Interviewer: A tryptophan stands out on this site, lying on a helix with a phenylalanine right after it. The target is BoxB, the benzoyl-CoA 2,3-epoxidase subunit from bacteria, and the binder is an 80-residue minibinder. Every structure here, and every change in binding, is a model's prediction; none of it has been observed in an experiment.
Target sequence: MLTEEAFHLFVGETGMARIIRRAAQLEKLDKNGDVRNQGGIDIPTVQRTINYWFSYCLDLFGGEISNNAAGYFAAGLKGRFKEEERYQDHLALEDIYQLPVVENGRLTTREVPMRNAMNEVLRDEYIKDCERALRKWNAILEEEGSERRLTLPSRRFHRHQGLYADFCFDPEGNLIDRATFEAKADQWLLGPEDKRYLDSIMKPVREPGKFANWIARSPTGSPRPATGSRASPSTTNT
Starting binder sequence: SKERVKELLRELFERHGVSEEIQRELLEYVDSVFSEDVDVENPLQFFLMVFMLIKAIRAILSGYFNPDKVIEKLRKRRES

A model of the two together, with the target as the first chain:
Amino acid sequence: MLTEEAFHLFVGETGMARIIRRAAQLEKLDKNGDVRNQGGIDIPTVQRTINYWFSYCLDLFGGEISNNAAGYFAAGLKGRFKEEERYQDHLALEDIYQLPVVENGRLTTREVPMRNAMNEVLRDEYIKDCERALRKWNAILEEEGSERRLTLPSRRFHRHQGLYADFCFDPEGNLIDRATFEAKADQWLLGPEDKRYLDSIMKPVREPGKFANWIARSPTGSPRPATGSRASPSTTNT
Amino acid sequence: SKERVKELLRELFERHGVSEEIQRELLEYVDSVFSEDVDVENPLQFFLMVFMLIKAIRAILSGYFNPDKVIEKLRKRRES
Repeated sequence: MLTEEAFHLFVGETGMARIIRRAAQLEKLDKNGDVRNQGGIDIPTVQRTINYWFSYCLDLFGGEISNNAAGYFAAGLKGRFKEEERYQDHLALEDIYQLPVVENGRLTTREVPMRNAMNEVLRDEYIKDCERALRKWNAILEEEGSERRLTLPSRRFHRHQGLYADFCFDPEGNLIDRATFEAKADQWLLGPEDKRYLDSIMKPVREPGKFANWIARSPTGSPRPATGSRASPSTTNT
Repeated sequence: SKERVKELLRELFERHGVSEEIQRELLEYVDSVFSEDVDVENPLQFFLMVFMLIKAIRAILSGYFNPDKVIEKLRKRRES
């Protein structure tokens, strides 16, 4: 039972949707919008956690300029027996990828053959897929009347491998110095205070009470207002 | 823990028919990313870490199993 439920929550967009919905609900209940005082997970904490793990997983793709495309396309070319299909693949690999790079302390653009930028092409797919998830989560924030929105940081932000690992960027992808990054990192990335808070609210829920104030019971619990008004769902009065 | 994540990834790979050789290569990628002490004991970090990891791995796998679709997307870039 726990393994199956953990697997569904583990891969399920639903767990995040429930946390986000509850954050929006709790923010409305307090006149100052204080989610943490009510035992919830505030959206800025969600944002910093997204920033951390999104950027960490970008490193799985390898360097931005690479020669490893041969492995990918050798497998595909083995399945292509017609010379016309090989020619079309060759043309696509000769296309130019516009790659941001740091040169002389500035962010500029280098033209790189597509065959040397295949990791970036695959990163684009990952980024698009993550953007779709954020749009769904932001729709929940809108349904609950929150003005908060979640974003993805720049693909250059907080990298540990590749062309950007030796430089510091802000979440918008602007080149900054290390002192500036270190001064602001706790605003952008999950830190020890966040971890202490999360531990304080999650342990009690798992063990004794089975009541969790940091997560909604359903990702789809609230009816959508017809015109953006929340004033008169007839079900709320009965 | 990292070992729990790798177990779940092996189950995912087996459901999708990923060969043992590719499984080993991808699990080595996971080891390289999570070689540091990565603390995933709370559900928020756990959901996001694995959610992002699965999306990244699916994108990487598309290069191994569907290279013609990747190349087709490259051709479509030329139209924009």
That tryptophan is W53. What does the starting binder do with it?

Designer: It surrounds it with greasy side chains. F34, V38 and V40, from the loop before the binder's third helix, and M49 and M52, on that helix, all pack on the target's W53. Helix 3 runs on across the site, while helix 4 covers a second patch around the target's F73 and M114, with acidic residues such as E125 nearby.

Interviewer: The first variant is L48M/K55L, two swaps on helix 3. What happens?

Designer: Predicted binding is essentially unchanged, so the template stays as it is. L48 sits against the target's M16, T49, I50 and W137; M48 keeps all four and adds W53. K55 packs on the target's Y126, D129 and C130 and forms a salt bridge with D129. L55 loses that bridge but keeps the packing and reaches L9. One greasy side chain replacing another at 48 probably changes little, though the two swaps can't be separated.

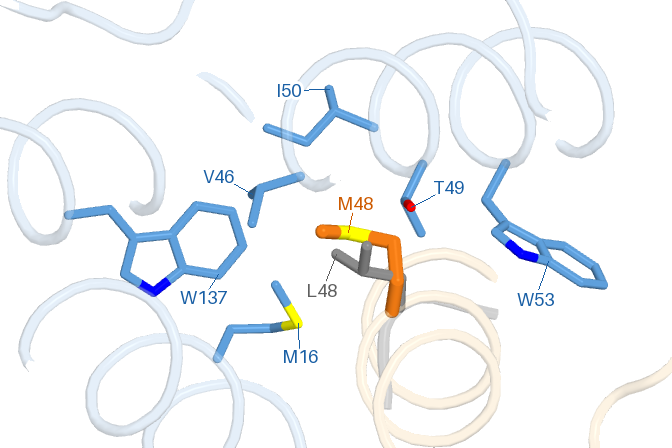
Close-up of L48M, with the old side chain gray, the new one orange, and target residues M16, V46, T49, I50, W53 and W137 blue. Throughout, dashed lines are the polar contacts of just the one model drawn; a bond that most other predictions lack is treated as absent in the text.

Interviewer: Next is R15Y/A59S, with one swap on helix 1 and one on helix 3.

Designer: Computed binding stays about level, and neither swap is kept. R15 has no lasting contact with the target; Y15 packs on the target's M1 and T3, and its side chain hydrogen-bonds to the backbone of M1. A59 packs on the target's F61 and Y126. S59 keeps F61, loses Y126, and gains a side-chain hydrogen bond to the backbone of L122. The contacts gained look respectable, yet they bring no predicted benefit.

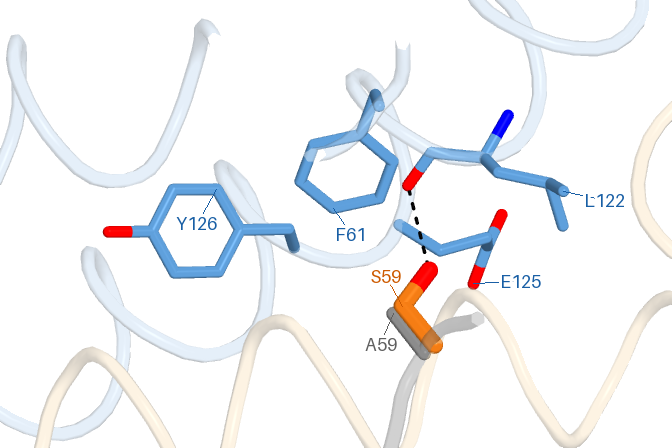
Close-up of A59S beside target residues F61, L122, E125 and Y126.

Interviewer: Then F47Y/D68I, on helices 3 and 4.

Designer: This one is a better predicted binder, and it becomes the template. F47 packs on the target's G15, M16 and I19; Y47 holds all three and adds G12. D68 hardly meets the target's R80, whereas I68 packs on F73 and D89. A greasy side chain plausibly suits F73 better than an acid does, but the swaps arrive together, so the gain can't be assigned to either.

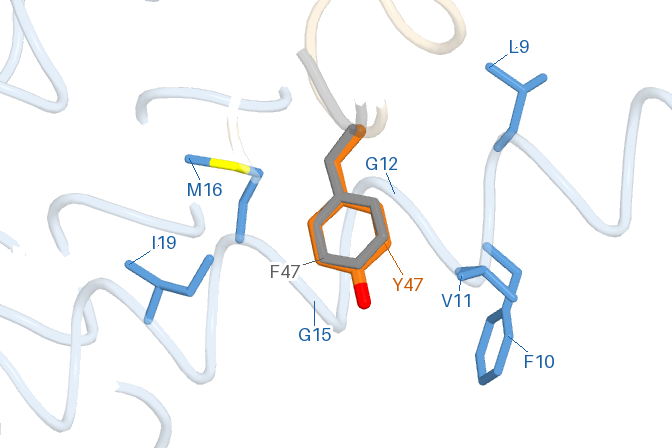
Close-up of F47Y beside target residues L9, F10, V11, G12, G15, M16 and I19.

Interviewer: On that template, L8V/R15A changes two helix 1 positions.

Designer: No real change in predicted affinity, and the template holds. L8 packs on the target's E4 and H8; the shorter V8 keeps only H8. R15 now packs on the target's T3 and forms a salt bridge with E5, and A15 gives up both. Losing those contacts at no visible cost suggests that they contribute little here.

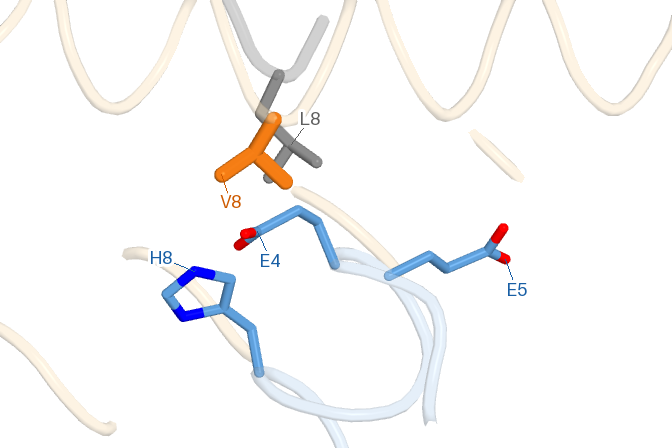
Close-up of L8V beside target residues E4, E5 and H8.

Interviewer: K55L returns, this time with Y64R near the end of helix 3.

Designer: The pair is predicted to weaken binding, so it is dropped. As before, L55 loses the salt bridge with the target's D129 but touches L9, Y126, D129 and C130. Y64 packs on the target's Y72 and A75, and its backbone pairs with that of G76. R64 keeps only the Y72 contact. Both positions lose something, which fits the result, but nothing here says which loss matters more.

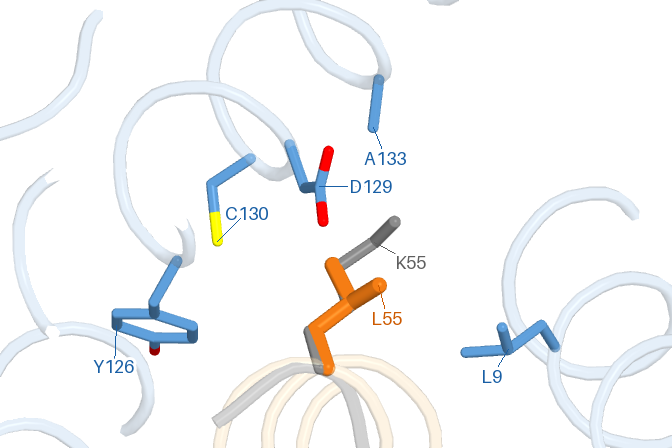
Close-up of K55L beside target residues L9, Y126, D129, C130 and A133.

Interviewer: And P67V/R77K, both on helix 4?

Designer: Predicted affinity decreases, and the template is kept. P67 packs on the target's Y72 and F73; V67 keeps those and adds G76. R77 forms a salt bridge with the target's E125 and packs on K128, while K77 has no lasting contact. Lysine carries the same charge, but its different shape may not hold that spot. The proline swap could also be to blame.

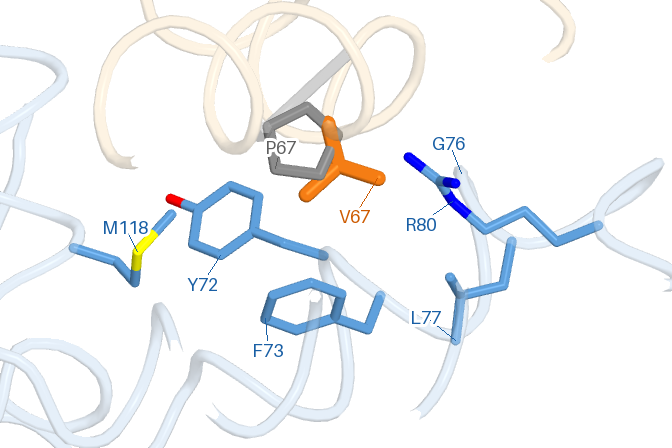
Close-up of P67V beside target residues Y72, F73, G76, L77, R80 and M118.

Interviewer: V40I/F65N pairs a loop position with one on helix 3.

Designer: The computed result is a tie, so nothing carries forward. V40 packs on the target's W53, and I40 loses that contact. At 65, phenylalanine and asparagine alike only graze the target's G76. W53 has several other binder neighbours, which may be why losing one costs nothing visible.

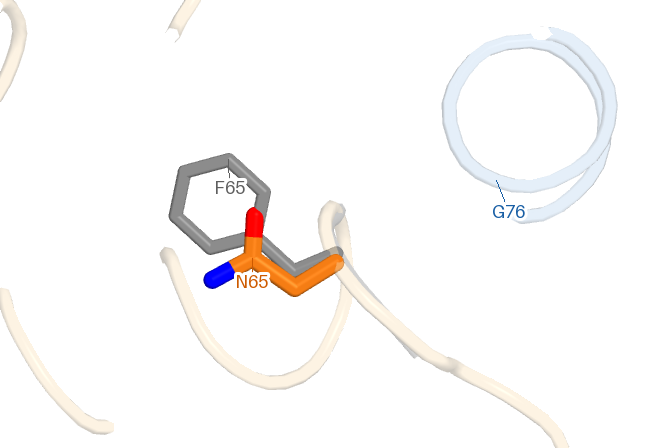
Close-up of F65N beside target residue G76.

Interviewer: Y29N/V50Y changes helix 2 and helix 3.

Designer: Computed binding goes up, and this variant is the new template. The contacts don't explain why. Y29 packs on the target's D59 and L60, while N29 only just reaches L60. V50 packs on the target's H8, while Y50 shows no lasting contact in this model. Nearby, V33 gains D59 and F34 gains Y56 and L60, but the credit stays with the pair.

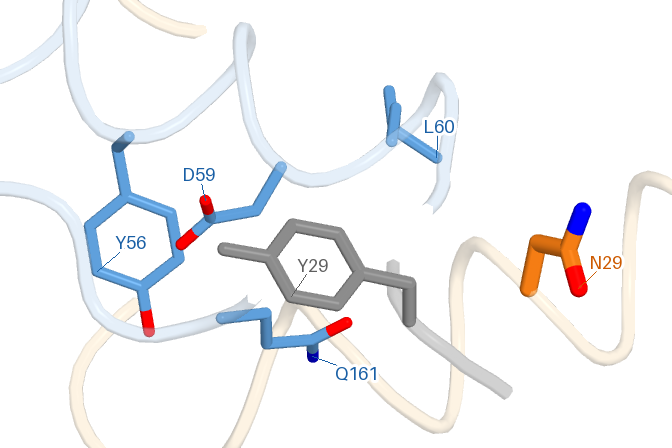
Close-up of Y29N beside target residues Y56, D59, L60 and Q161.

Interviewer: A single swap now: E72R, on helix 4.

Designer: It is a poorer predicted binder, and the template stands. E72 has no lasting contact with the target, whereas R72 packs on the target's D89 and forms a salt bridge with it. Yet the whole binder settles in a shifted position, and helix 3 loses contacts with the target's F7, F10 and M202. One inference is that a new charge pair doesn't repay the disturbance elsewhere.

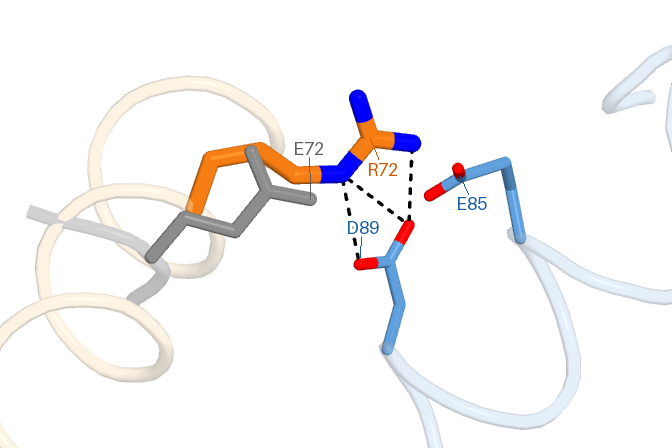
Close-up of E72R beside target residues E85 and D89, with the old binder laid onto the new pose.

Interviewer: R78I, close to the end of helix 4?

Designer: Predicted binding barely moves, and R78 stays. The arginine hydrogen-bonds to the target's Y97 and packs on it; I78 has no lasting contact. That polar contact seems to be worth little in the model.

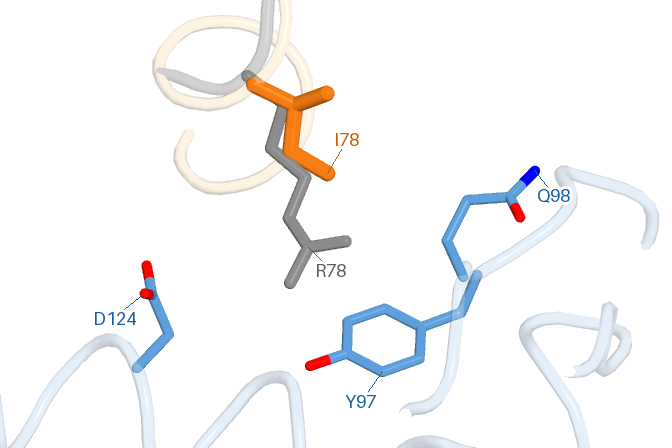
Close-up of R78I beside target residues Y97, Q98 and D124.

Interviewer: I68R puts a positive charge where the template has isoleucine.

Designer: It is predicted to destabilize the complex severely, and it is rejected. I68 packs on the target's F73 and D89. R68 forms salt bridges with E85 and D89 and packs on F81, but leaves F73, and the binder shifts as a whole. Charge pairing apparently doesn't make up for the lost greasy contact.

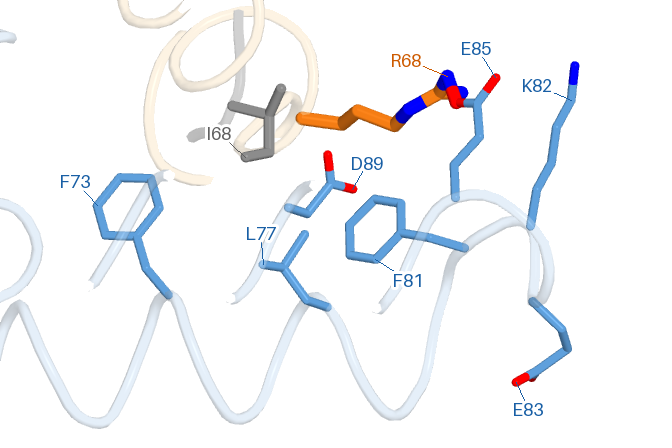
Close-up of I68R beside target residues F73, L77, F81, K82, E83, E85 and D89.

Interviewer: L48V revisits the middle of helix 3.

Designer: The variant scores neither clearly better nor clearly worse in predicted binding, so leucine remains. V48 keeps the target's M16, T49 and I50, and trades W137 for W53. Valine is smaller but still greasy, which probably suffices.

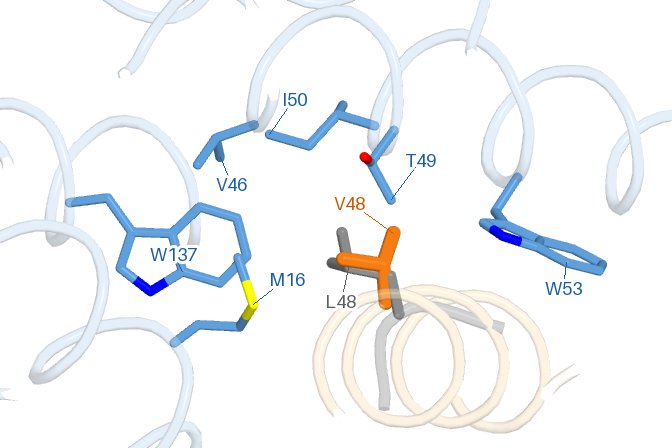
Close-up of L48V beside target residues M16, V46, T49, I50, W53 and W137.

Interviewer: K55E/I68E puts an acid at both positions.

Designer: Predicted affinity drops sharply, and the template is unchanged. E55 still packs on the target's L9, Y126 and D129, but now faces D129 with a like charge where lysine has a salt bridge. E68 pairs with the target's R80 and gives up F73 and D89. Repulsion at 55 and lost packing at 68 would both hurt, and this variant can't apportion the damage.

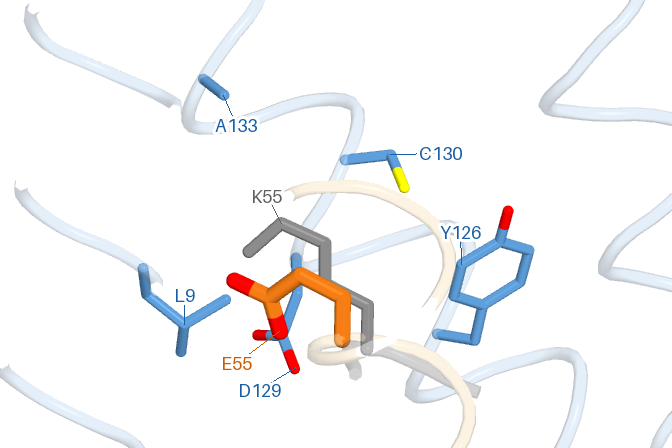
Close-up of K55E beside target residues L9, Y126, D129, C130 and A133.

Interviewer: Q45N, at the start of helix 3, shortens a side chain by one carbon.

Designer: That swap alone is predicted to strengthen binding, and it becomes the template. Q45 packs on the target's L190. N45 turns to W53 instead, packing on it and hydrogen-bonding to it. A polar contact with that tryptophan, added to the greasy ones, is a reasonable explanation.

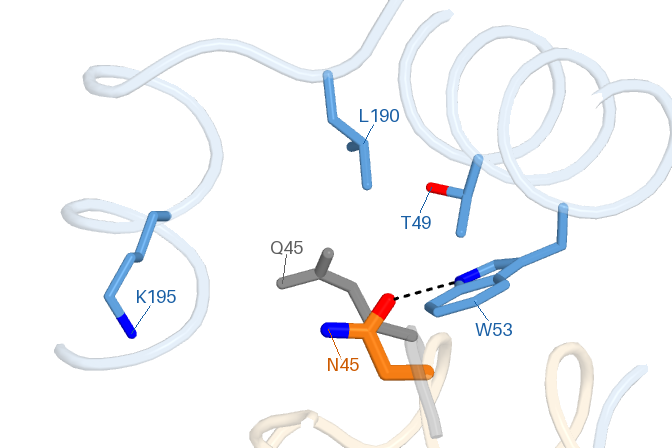
Close-up of Q45N beside target residues T49, W53, L190 and K195.

Interviewer: And I71L, on helix 4?

Designer: Computed binding is much the same, so I71 stays. Both side chains pack on the target's F73, A92 and M114; leucine exchanges M118 for V121. Two greasy side chains of equal size seem interchangeable here.

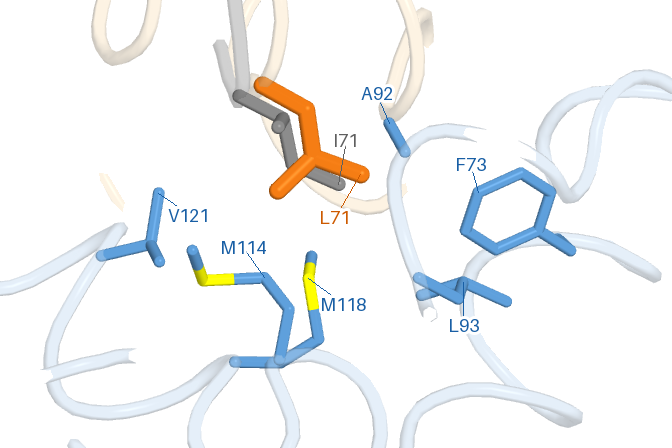
Close-up of I71L beside target residues F73, A92, L93, M114, M118 and V121.

Interviewer: Which design comes out on top?

Designer: The template carrying F47Y/D68I/Y29N/V50Y/Q45N. It is a far better predicted binder than the start, and the model is confident in its interface. In this final model, N29's side chain hydrogen-bonds to the backbone of the target's L60, and Y50 packs on H8.
Final binder sequence: SKERVKELLRELFERHGVSEEIQRELLENVDSVFSEDVDVENPLNFYLMYFMLIKAIRAILSGYFNPIKVIEKLRKRRES

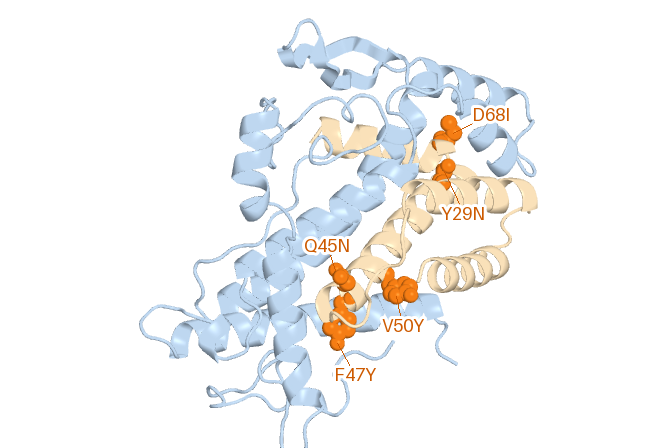
The whole final complex, with the target pale blue, the binder pale orange, and side chains that differ from the start shown as orange spheres.

Interviewer: So what does this target want from a binder?

Designer: The predictions favor a greasy helix 3 across W53 and the neighbouring M16, T49 and I50. Position 48 accepts leucine, methionine or valine, and 47 takes an aromatic against G12, G15, M16 and I19. At 45, asparagine, which can hydrogen-bond to W53, is the best-supported single choice.

On helix 4, position 68 wants a greasy side chain against F73. Arginine there is very costly by itself, and glutamate appears in a very poor pair. Position 71 accepts isoleucine or leucine.

Positive charge suits the acidic patches when it is well placed: K55 by D129, and K73 and R77 by E125. Leucine at 55 gives mixed results in pairs, and an acid there looks risky, though it was never tried alone. Keeping Y64, P67 and R77 is the cautious choice, since the pairs that change them do worse. E72R warns against adding a salt bridge for its own sake. Positions 8, 15, 40 and 78 look forgiving, so they offer little leverage. The benefit of N29 and Y50 is predicted only for the pair, and its cause remains unclear.